# Side-chain replacements in a minibinder against a DUF6455 protein

The target is a DUF6455 domain-containing protein from Rhodobacterales. Its binding site is largely helical, with hydrophobic side chains set among acidic residues and arginines near the N-terminus.

Target sequence: MADRDTLRKHADLFDRMATTLGHDLEESALKGQVRIDEISDAVLACTGCSNPAHCSDWLATRDTALQAPQYCRNRALLERLHP

Starting minibinder, 94 residues: DNLKFSDLSLLEDREAFRLVKRNGVWSGFDPNDPKEVRRLRRDIRKLKKRVSLKSARRVLSVVIGGYRHYFKKAGFSKKEFLKTKKIILDAVNN

A model of the two together, with the target as the first chain:
């Protein structure tokens, strides 16, 4: 069972990752590129990340990026959101 | 469990996303926390003022599906999901 505080932290990390890659999750959902259940699955996958400290530092050191780090469990989903 | 945004208008999609984000579908909504329940009820009341009742029910069907999916995958109890569903249905029907 996932802890609610952990879920909230990883929802924030996933949203920040999407933003850094140039995606607006609301607009992606409105365009039909992603479903609400897929975003939910992404947050849950993020809670299993092997490198959350690296991810947080990586996000803190940049405003934009072309790709998520290779360890990101949501790399395939985030690639799908590119135009 | 395969909810589609294509079954909603653009306005309905926007309202569904807003409710999901504000009310903890992705971060573990707690139906036993009175503050979270009050926020959900308020947001549903506001939804009913912005769209028809038919649209509100369509939006909330998608939102309920999100809670069902997330509670199951996150390992929250079925009892908590059913309480959340009842809160939503009571709010839209009253």
């Amino acid at each position: 069972m996932a802890d609610r505080d952990t879920l909230r932290k990883h929802a924030d990390l996933f949203d920040r990752m999407a933003t850094t890659l140039g995606h607006d999750l609301e607009e992606s959902a409105l365009k039909g590129q992603v479903r609400i259940d897929e975003i939910s699955d992404a947050v849950l996958a993020c809670t299993g990340c092997s490198n959350p400290a690296h991810c947080s530092d990586w996000l803190a050191t940049r405003d934009t990026a072309l790709q998520a780090p290779q360890y990101c469990r949501n790399r395939a989903l985030l690639e799908r959101l590119h135009p | 469990d395969n909810l589609k945004f294509s079954d909603l208008s653009l306005l309905e999609d926007r309202e569904a996303f807003r409710l999901v984000k504000r009310n903890g579908v992705w971060s573990g909504f707690d139906p036993n926390d009175p503050k979270e329940v009050r926020r959900l009820r308020r947001d549903i009341r506001k939804l009913k003022k912005r769209v028809s009742l038919k649209s509100a029910r369509r939006v909330l069907s998608v939102v309920i599906g999100g809670y069902r999916h997330y509670f199951k995958k996150a390992g929250f109890s079925k009892k908590e999901f059913l309480k959340t569903k009842k809160i939503i249905l009571d709010a839209v029907n009253n």

Every structure and outcome described here is computed rather than measured. Each mutant is built from the running best, initially the starting design, and compared with it. All replacements are in the binder.

## p.Asp13Lys and p.His69Tyr

With p.Asp13Lys and p.His69Tyr, predicted affinity increases greatly. In binder helix 1, Lys13 rests against target Leu30, which Asp13 only grazed. In helix 3, Tyr69 keeps the histidine's contact with target Asp37 and hydrogen bond to Asp41, while adding packing against Ser40 and Asp41. Binder Arg18 also gains a salt bridge to target Glu26. A more positive helix 1 plausibly suits this acidic neighborhood, although neither replacement is tested alone. The mutant becomes the running best.

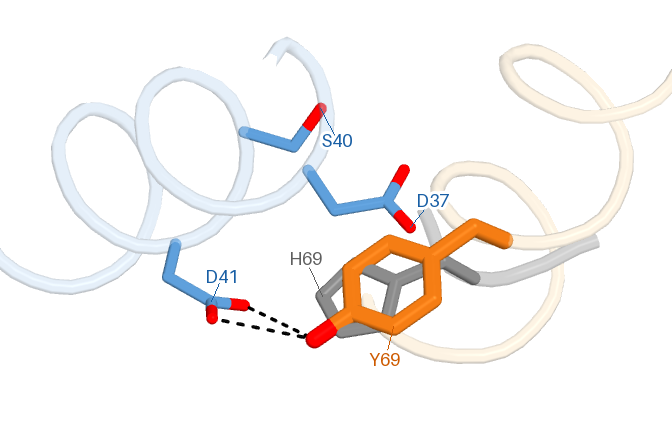
p.His69Tyr beside target Asp37, Ser40 and Asp41, with the old side chain gray, the new one orange and target residues blue. The close-ups each come from a single predicted structure, whose polar contacts are dashed; only those that persist from model to model count as bonds in the text.

## p.Trp26Tyr and p.Asp30Arg

The mutant carrying p.Trp26Tyr and p.Asp30Arg ranks far worse. In the loop after binder helix 1, Trp26 covers target Ile36, Ile39, Ser40 and Val43. Tyr26 retains only Ile39 and shifts toward Ala11 and Asp15. Arg30 loosens the contact that Asp30 made with target Arg4. A hydroxyl may suit the hydrophobic patch poorly, and the arginines may repel each other. Neither replacement is kept.

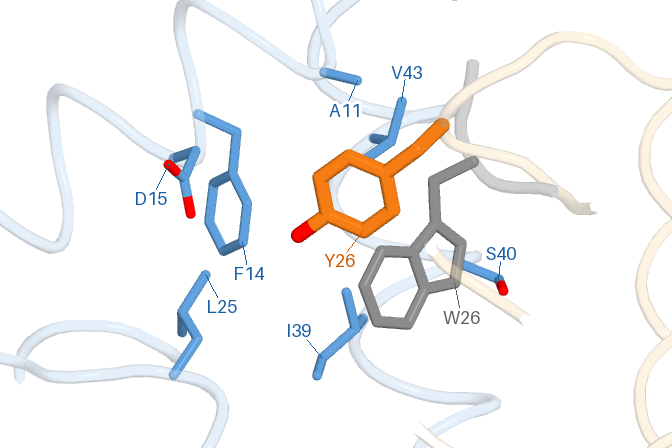
p.Trp26Tyr among target residues including Ala11, Asp15, Ile39 and Val43.

## p.Gly28Tyr and p.Tyr69His

Predicted binding is much weaker with p.Gly28Tyr and p.Tyr69His. The backbone of binder Gly28 hydrogen-bonds to target Arg4, whereas Tyr28 lies against Leu7, Arg8 and Ala11. Binder His69 holds none of the tyrosine's contacts steadily. A bulky ring may distort a loop that relies on glycine's flexibility, but the two effects are not separated. The running best stands.

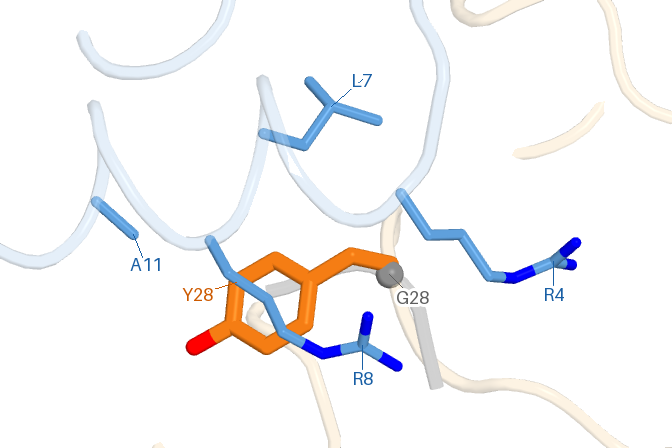
p.Gly28Tyr beside target Arg4, Leu7, Arg8 and Ala11.

## p.Trp26Phe and p.Phe29Met

Together, p.Trp26Phe and p.Phe29Met leave predicted affinity about the same. In the binder loop, Phe26 keeps the tryptophan's contacts with target Ile36, Ile39 and Ser40, giving up Val43. Met29 preserves the hydrogen bond to target Arg4, which uses the binder's backbone. A smaller nonpolar ring thus appears sufficient at position 26. The pair is not carried forward.

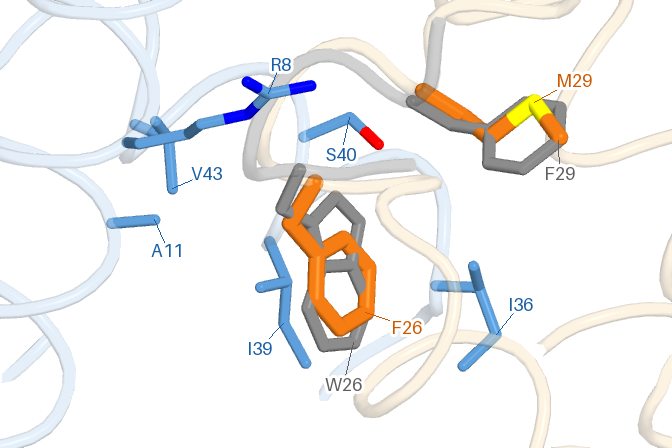
p.Trp26Phe and p.Phe29Met with target residues including Arg8, Ile36, Ile39 and Ser40.

## p.Val20Met and p.Trp26Phe

Combining p.Val20Met with p.Trp26Phe gives higher predicted affinity. Val20 in binder helix 1 has no stable target contact in the running best, but the longer methionine reaches target Ile36. Phe26 stays on target Ile36 and Ile39 while releasing Ser40 and Val43. Since Phe26 also appears in the preceding neutral pair, Met20 is the likelier contributor, though it is not isolated. Both enter the running best.

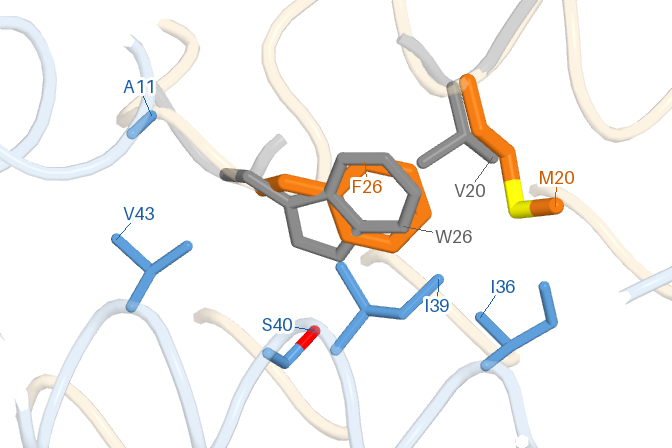
p.Val20Met and p.Trp26Phe with target residues including Ile36, Ile39 and Val43.

## p.Tyr70Trp and p.Ala74Ser

The pair p.Tyr70Trp and p.Ala74Ser is predicted to be tolerated, with no clear gain. In binder helix 3, Tyr70 meets target Leu7, and the larger tryptophan extends to Ser40, Val43 and Leu44 as well. Ser74, like the alanine, only brushes target Met1 and Leu44. The contacts do not explain why broader packing brings no benefit. Neither replacement is retained.

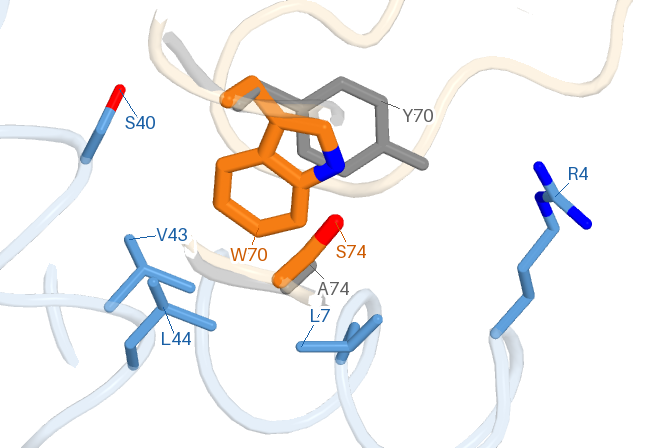
p.Tyr70Trp and p.Ala74Ser beside target Arg4, Leu7, Ser40, Val43 and Leu44.

## p.Tyr69His and p.Tyr70Met

Predicted binding is stronger with p.Tyr69His and p.Tyr70Met. His69 packs less widely than tyrosine but here keeps the contact with target Asp37 and the hydrogen bond to Asp41. Met70 trades target Leu7 for Ser40 and Leu44. Nearby, binder Lys73 reaches target Leu44, and binder Ala74 forms a backbone hydrogen bond with target Ala2. Flexible methionine may let helix 3 settle more closely. This mutant becomes the running best, so tyrosine at position 69 is dispensable in this setting.

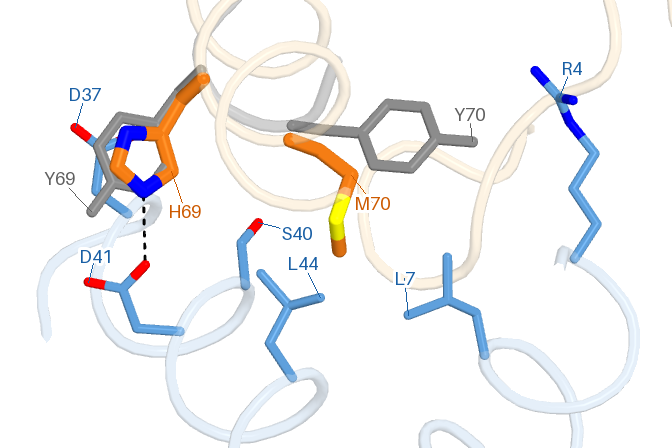
p.Tyr69His and p.Tyr70Met with target residues including Asp37, Ser40, Asp41 and Leu44.

## p.Phe17Ile and p.Phe29Asp

On introducing p.Phe17Ile and p.Phe29Asp, predicted affinity decreases sharply. From binder helix 1, Phe17 spans target Leu25, Glu26, Ala29, Ile36 and Ile39, whereas Ile17 meets only Glu26 and Leu30. In the loop, Asp29 loses the backbone hydrogen bond to target Arg4. The branched isoleucine probably cannot fill the ring's space, and a charge at position 29 may unsettle the loop. Both are discarded.

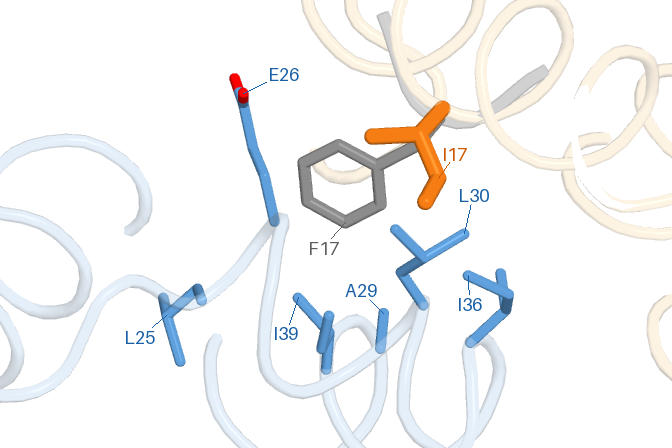
p.Phe17Ile among target Leu25, Glu26, Ala29, Leu30, Ile36 and Ile39.

## p.Phe5Val and p.Val25Phe

The combination of p.Phe5Val and p.Val25Phe is predicted to be severely damaging. Phe5, in the binder's N-terminal loop, lies across target Ala29, Leu30 and Ile36, and valine keeps only Ile36. Binder Phe25 presses against target Ile36 and Ser40, where Val25 merely skimmed Ser40. The new ring may fail to replace the lost packing, or may itself crowd the interface. The running best is unchanged.

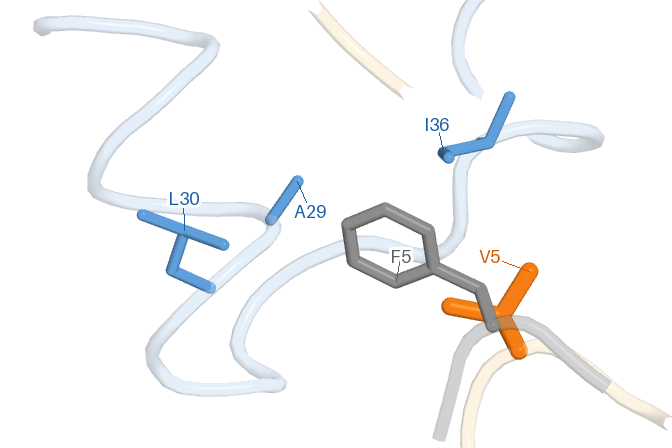
p.Phe5Val beside target Ala29, Leu30 and Ile36.

## p.Lys21Tyr and p.Pro31Arg

With p.Lys21Tyr and p.Pro31Arg, the design ranks about the same. In binder helix 1, Tyr21 exchanges the lysine's salt bridge to target Asp15 for a hydrogen bond and packing, which may be an even trade. Loop residue Pro31 scarcely meets target Arg4, and Arg31 finds no lasting partner. The mutant is set aside.

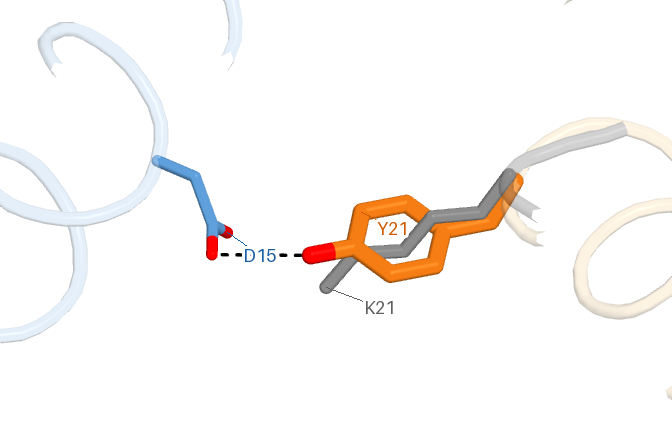
p.Lys21Tyr beside target Asp15.

## p.Arg14Gly and p.Glu36Gln

Predicted affinity is essentially unchanged by p.Arg14Gly and p.Glu36Gln. Removing Arg14 from binder helix 1 eliminates salt bridges to target Glu26 and Glu27 and most contact with Leu30. In helix 2, Gln36 gives up the glutamate's salt bridge to target Arg8. Such ion pairs may contribute little overall because water competes for their charges. The running best keeps Arg14 and Glu36.

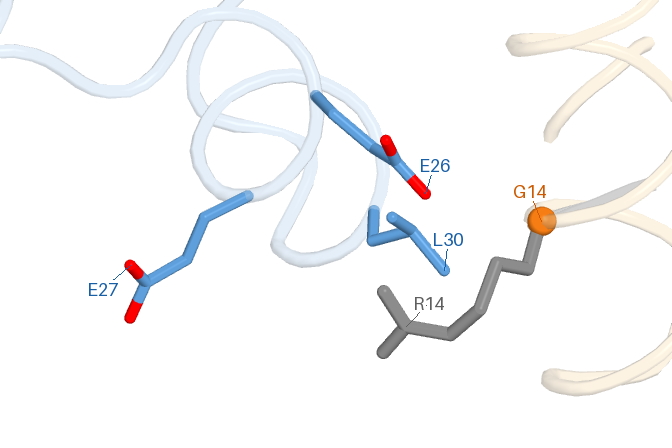
p.Arg14Gly beside target Glu26, Glu27 and Leu30.

## p.Ser27Ala and p.Pro31Glu

The loop replacements p.Ser27Ala and p.Pro31Glu are predicted to be tolerated, without advantage. Ala27 sits against target Arg8 as serine did, suggesting that the hydroxyl is unnecessary. Glu31 turns the proline's glancing contact with target Arg4 into a salt bridge. That gain may be offset, since binder Gly28 loses its hydrogen bond to target Arg4 and binder Lys73 its salt bridge to target Asp41. Neither replacement is adopted.

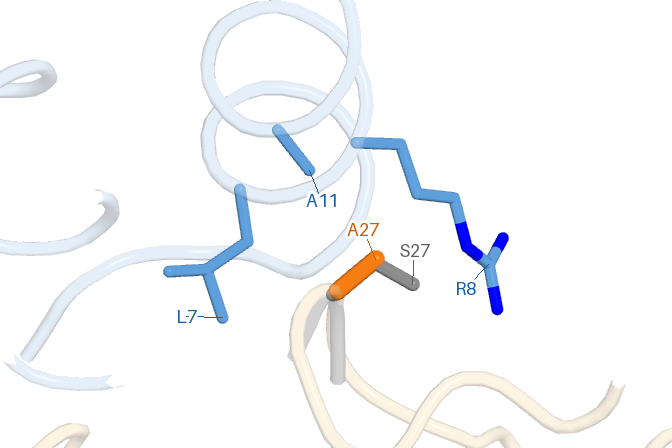
p.Ser27Ala beside target Leu7, Arg8 and Ala11.

## p.Phe26Val and p.Glu80Lys

For p.Phe26Val with p.Glu80Lys, predicted affinity is lower. Val26 keeps target Ile39 and picks up Ser40 and Val43, but loses Ile36. In binder helix 4, Lys80 abolishes the glutamate's salt bridge to target Arg4, although binder Asp30 forms one instead. Backbone hydrogen bonds from binder Gly28 to target Arg4 and binder Ala74 to target Ala2 also disappear. Either the missing ring or the reversed charge could be responsible, and both are dropped.

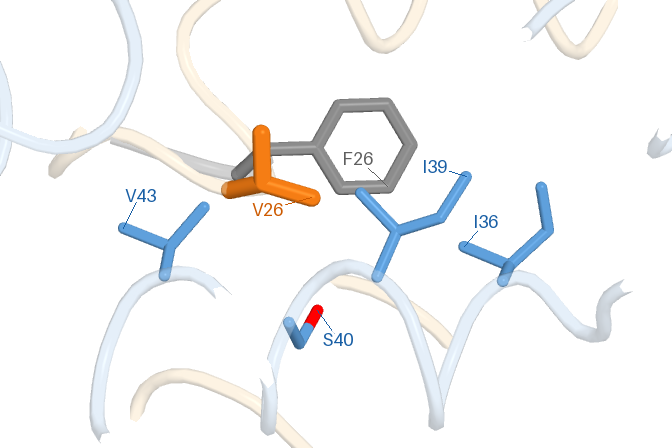
p.Phe26Val among target Ile36, Ile39, Ser40 and Val43.

## p.Leu19Ile and p.Gly65Ser

After p.Leu19Ile and p.Gly65Ser, predicted binding stays about level. These positions, in binder helices 1 and 3, make no persistent target contact before or after replacement. The fold presumably absorbs both modest changes. The running best remains in place.

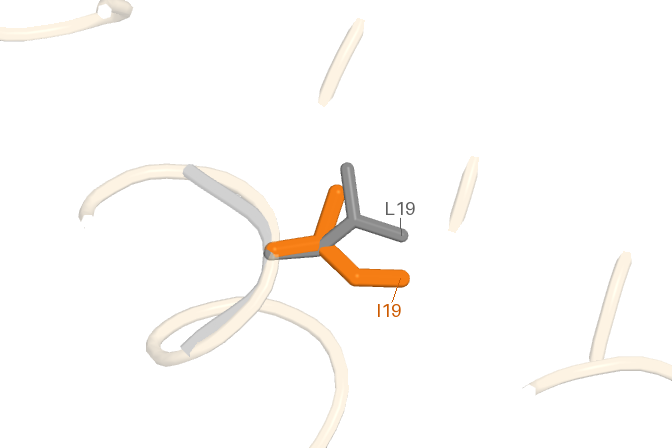
p.Leu19Ile, with no target residue close enough to be drawn.

## p.Phe17Asp and p.Glu36Tyr

A mutant with p.Phe17Asp and p.Glu36Tyr ranks far worse. It cannot be placed reliably on the target, so its new contacts are unknown. Aspartate puts a short, charged side chain where Phe17 covered hydrophobic target residues such as Leu25 and Ile39. Tyrosine cannot reproduce the salt bridge from binder Glu36 to target Arg8. Because losing that bridge was tolerated in the Gln36 mutant, Asp17 is the more probable cause. Neither replacement is kept.

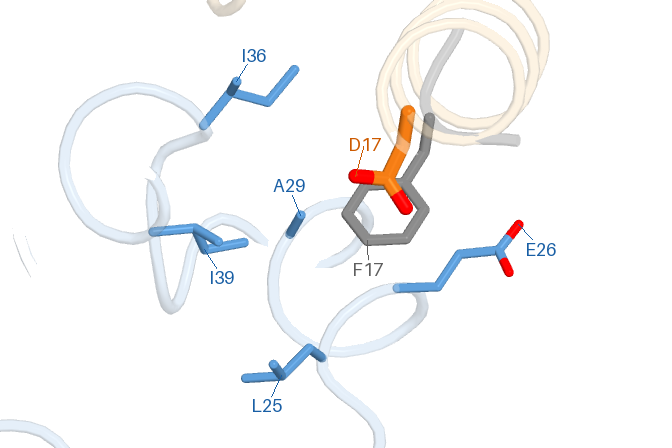
p.Phe17Asp with target Leu25, Glu26, Ala29, Ile36 and Ile39.

## p.Phe71Leu and p.Lys73Tyr

Predicted affinity decreases with p.Phe71Leu and p.Lys73Tyr, both in binder helix 3. Tyr73 maintains contact with target Leu44 but replaces the salt bridge to Asp41 with a hydrogen bond. Leu71 loses the phenylalanine's marginal contact with target Arg4, and binder Met70 comes away from target Ser40 and Leu44. Either replacement may disturb how the helix sits, and the pair is not carried forward.

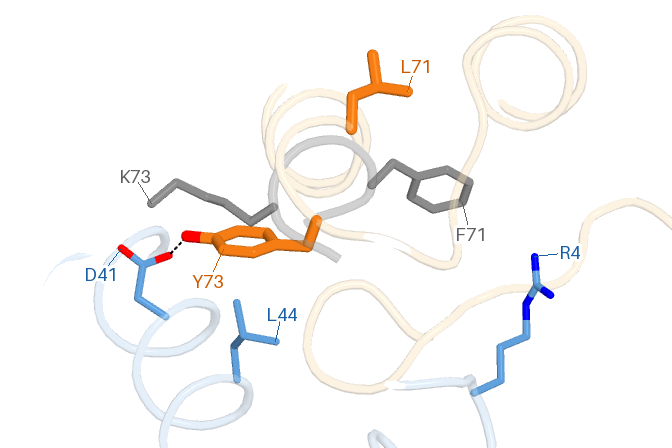
p.Phe71Leu and p.Lys73Tyr with target Arg4, Asp41 and Leu44.

## The resulting design

The overall best carries p.Asp13Lys, p.Val20Met, p.Trp26Phe and p.Tyr70Met, with position 69 back at its original histidine. It ranks far better than the starting design, and its interface is predicted with confidence.

Final sequence: DNLKFSDLSLLEKREAFRLMKRNGVFSGFDPNDPKEVRRLRRDIRKLKKRVSLKSARRVLSVVIGGYRHMFKKAGFSKKEFLKTKKIILDAVNN

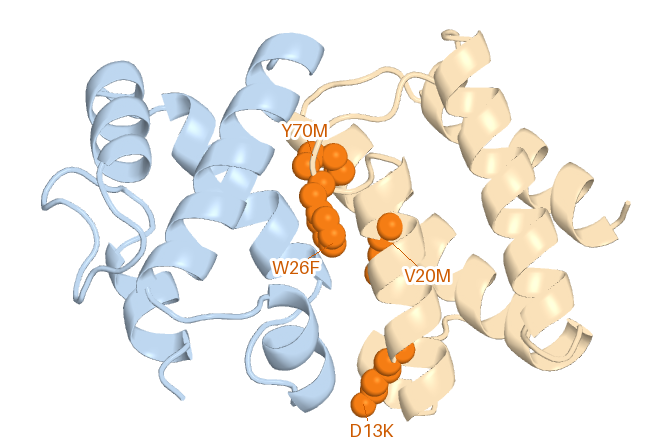
The whole final complex, with the target pale blue, the binder pale orange and side chains that differ from the start as orange spheres.

## What this target wants from a binder

The predictions favor broad nonpolar coverage of target Leu25, Ala29, Leu30, Ile36 and Ile39. The binder supplies it through phenylalanines at positions 5, 17 and 26, supported by the long side chain of Met20. Along this patch's acidic edge, the favored designs carry lysine rather than aspartate at binder position 13.

On helix 3, they favor a flexible hydrophobic residue at position 70 against target Ser40 and Leu44, with a hydrogen-bonding residue at 69 and lysine at 73 facing target Asp41. Target Arg4 is held by binder Glu80 and by the loop backbone, where glycine at 28 and a nonpolar residue at 29 appear preferable.

Because the replacements come in pairs, these individual preferences remain inferences. The predictions argue against shrinking the three phenylalanines, adding a hydroxyl at 26 or bulk at 28, placing aspartate at 17 or 29, and reversing the negative charges at 30 and 80. Salt bridges from binder positions 14, 21 and 36 appear much more open to change than the hydrophobic center.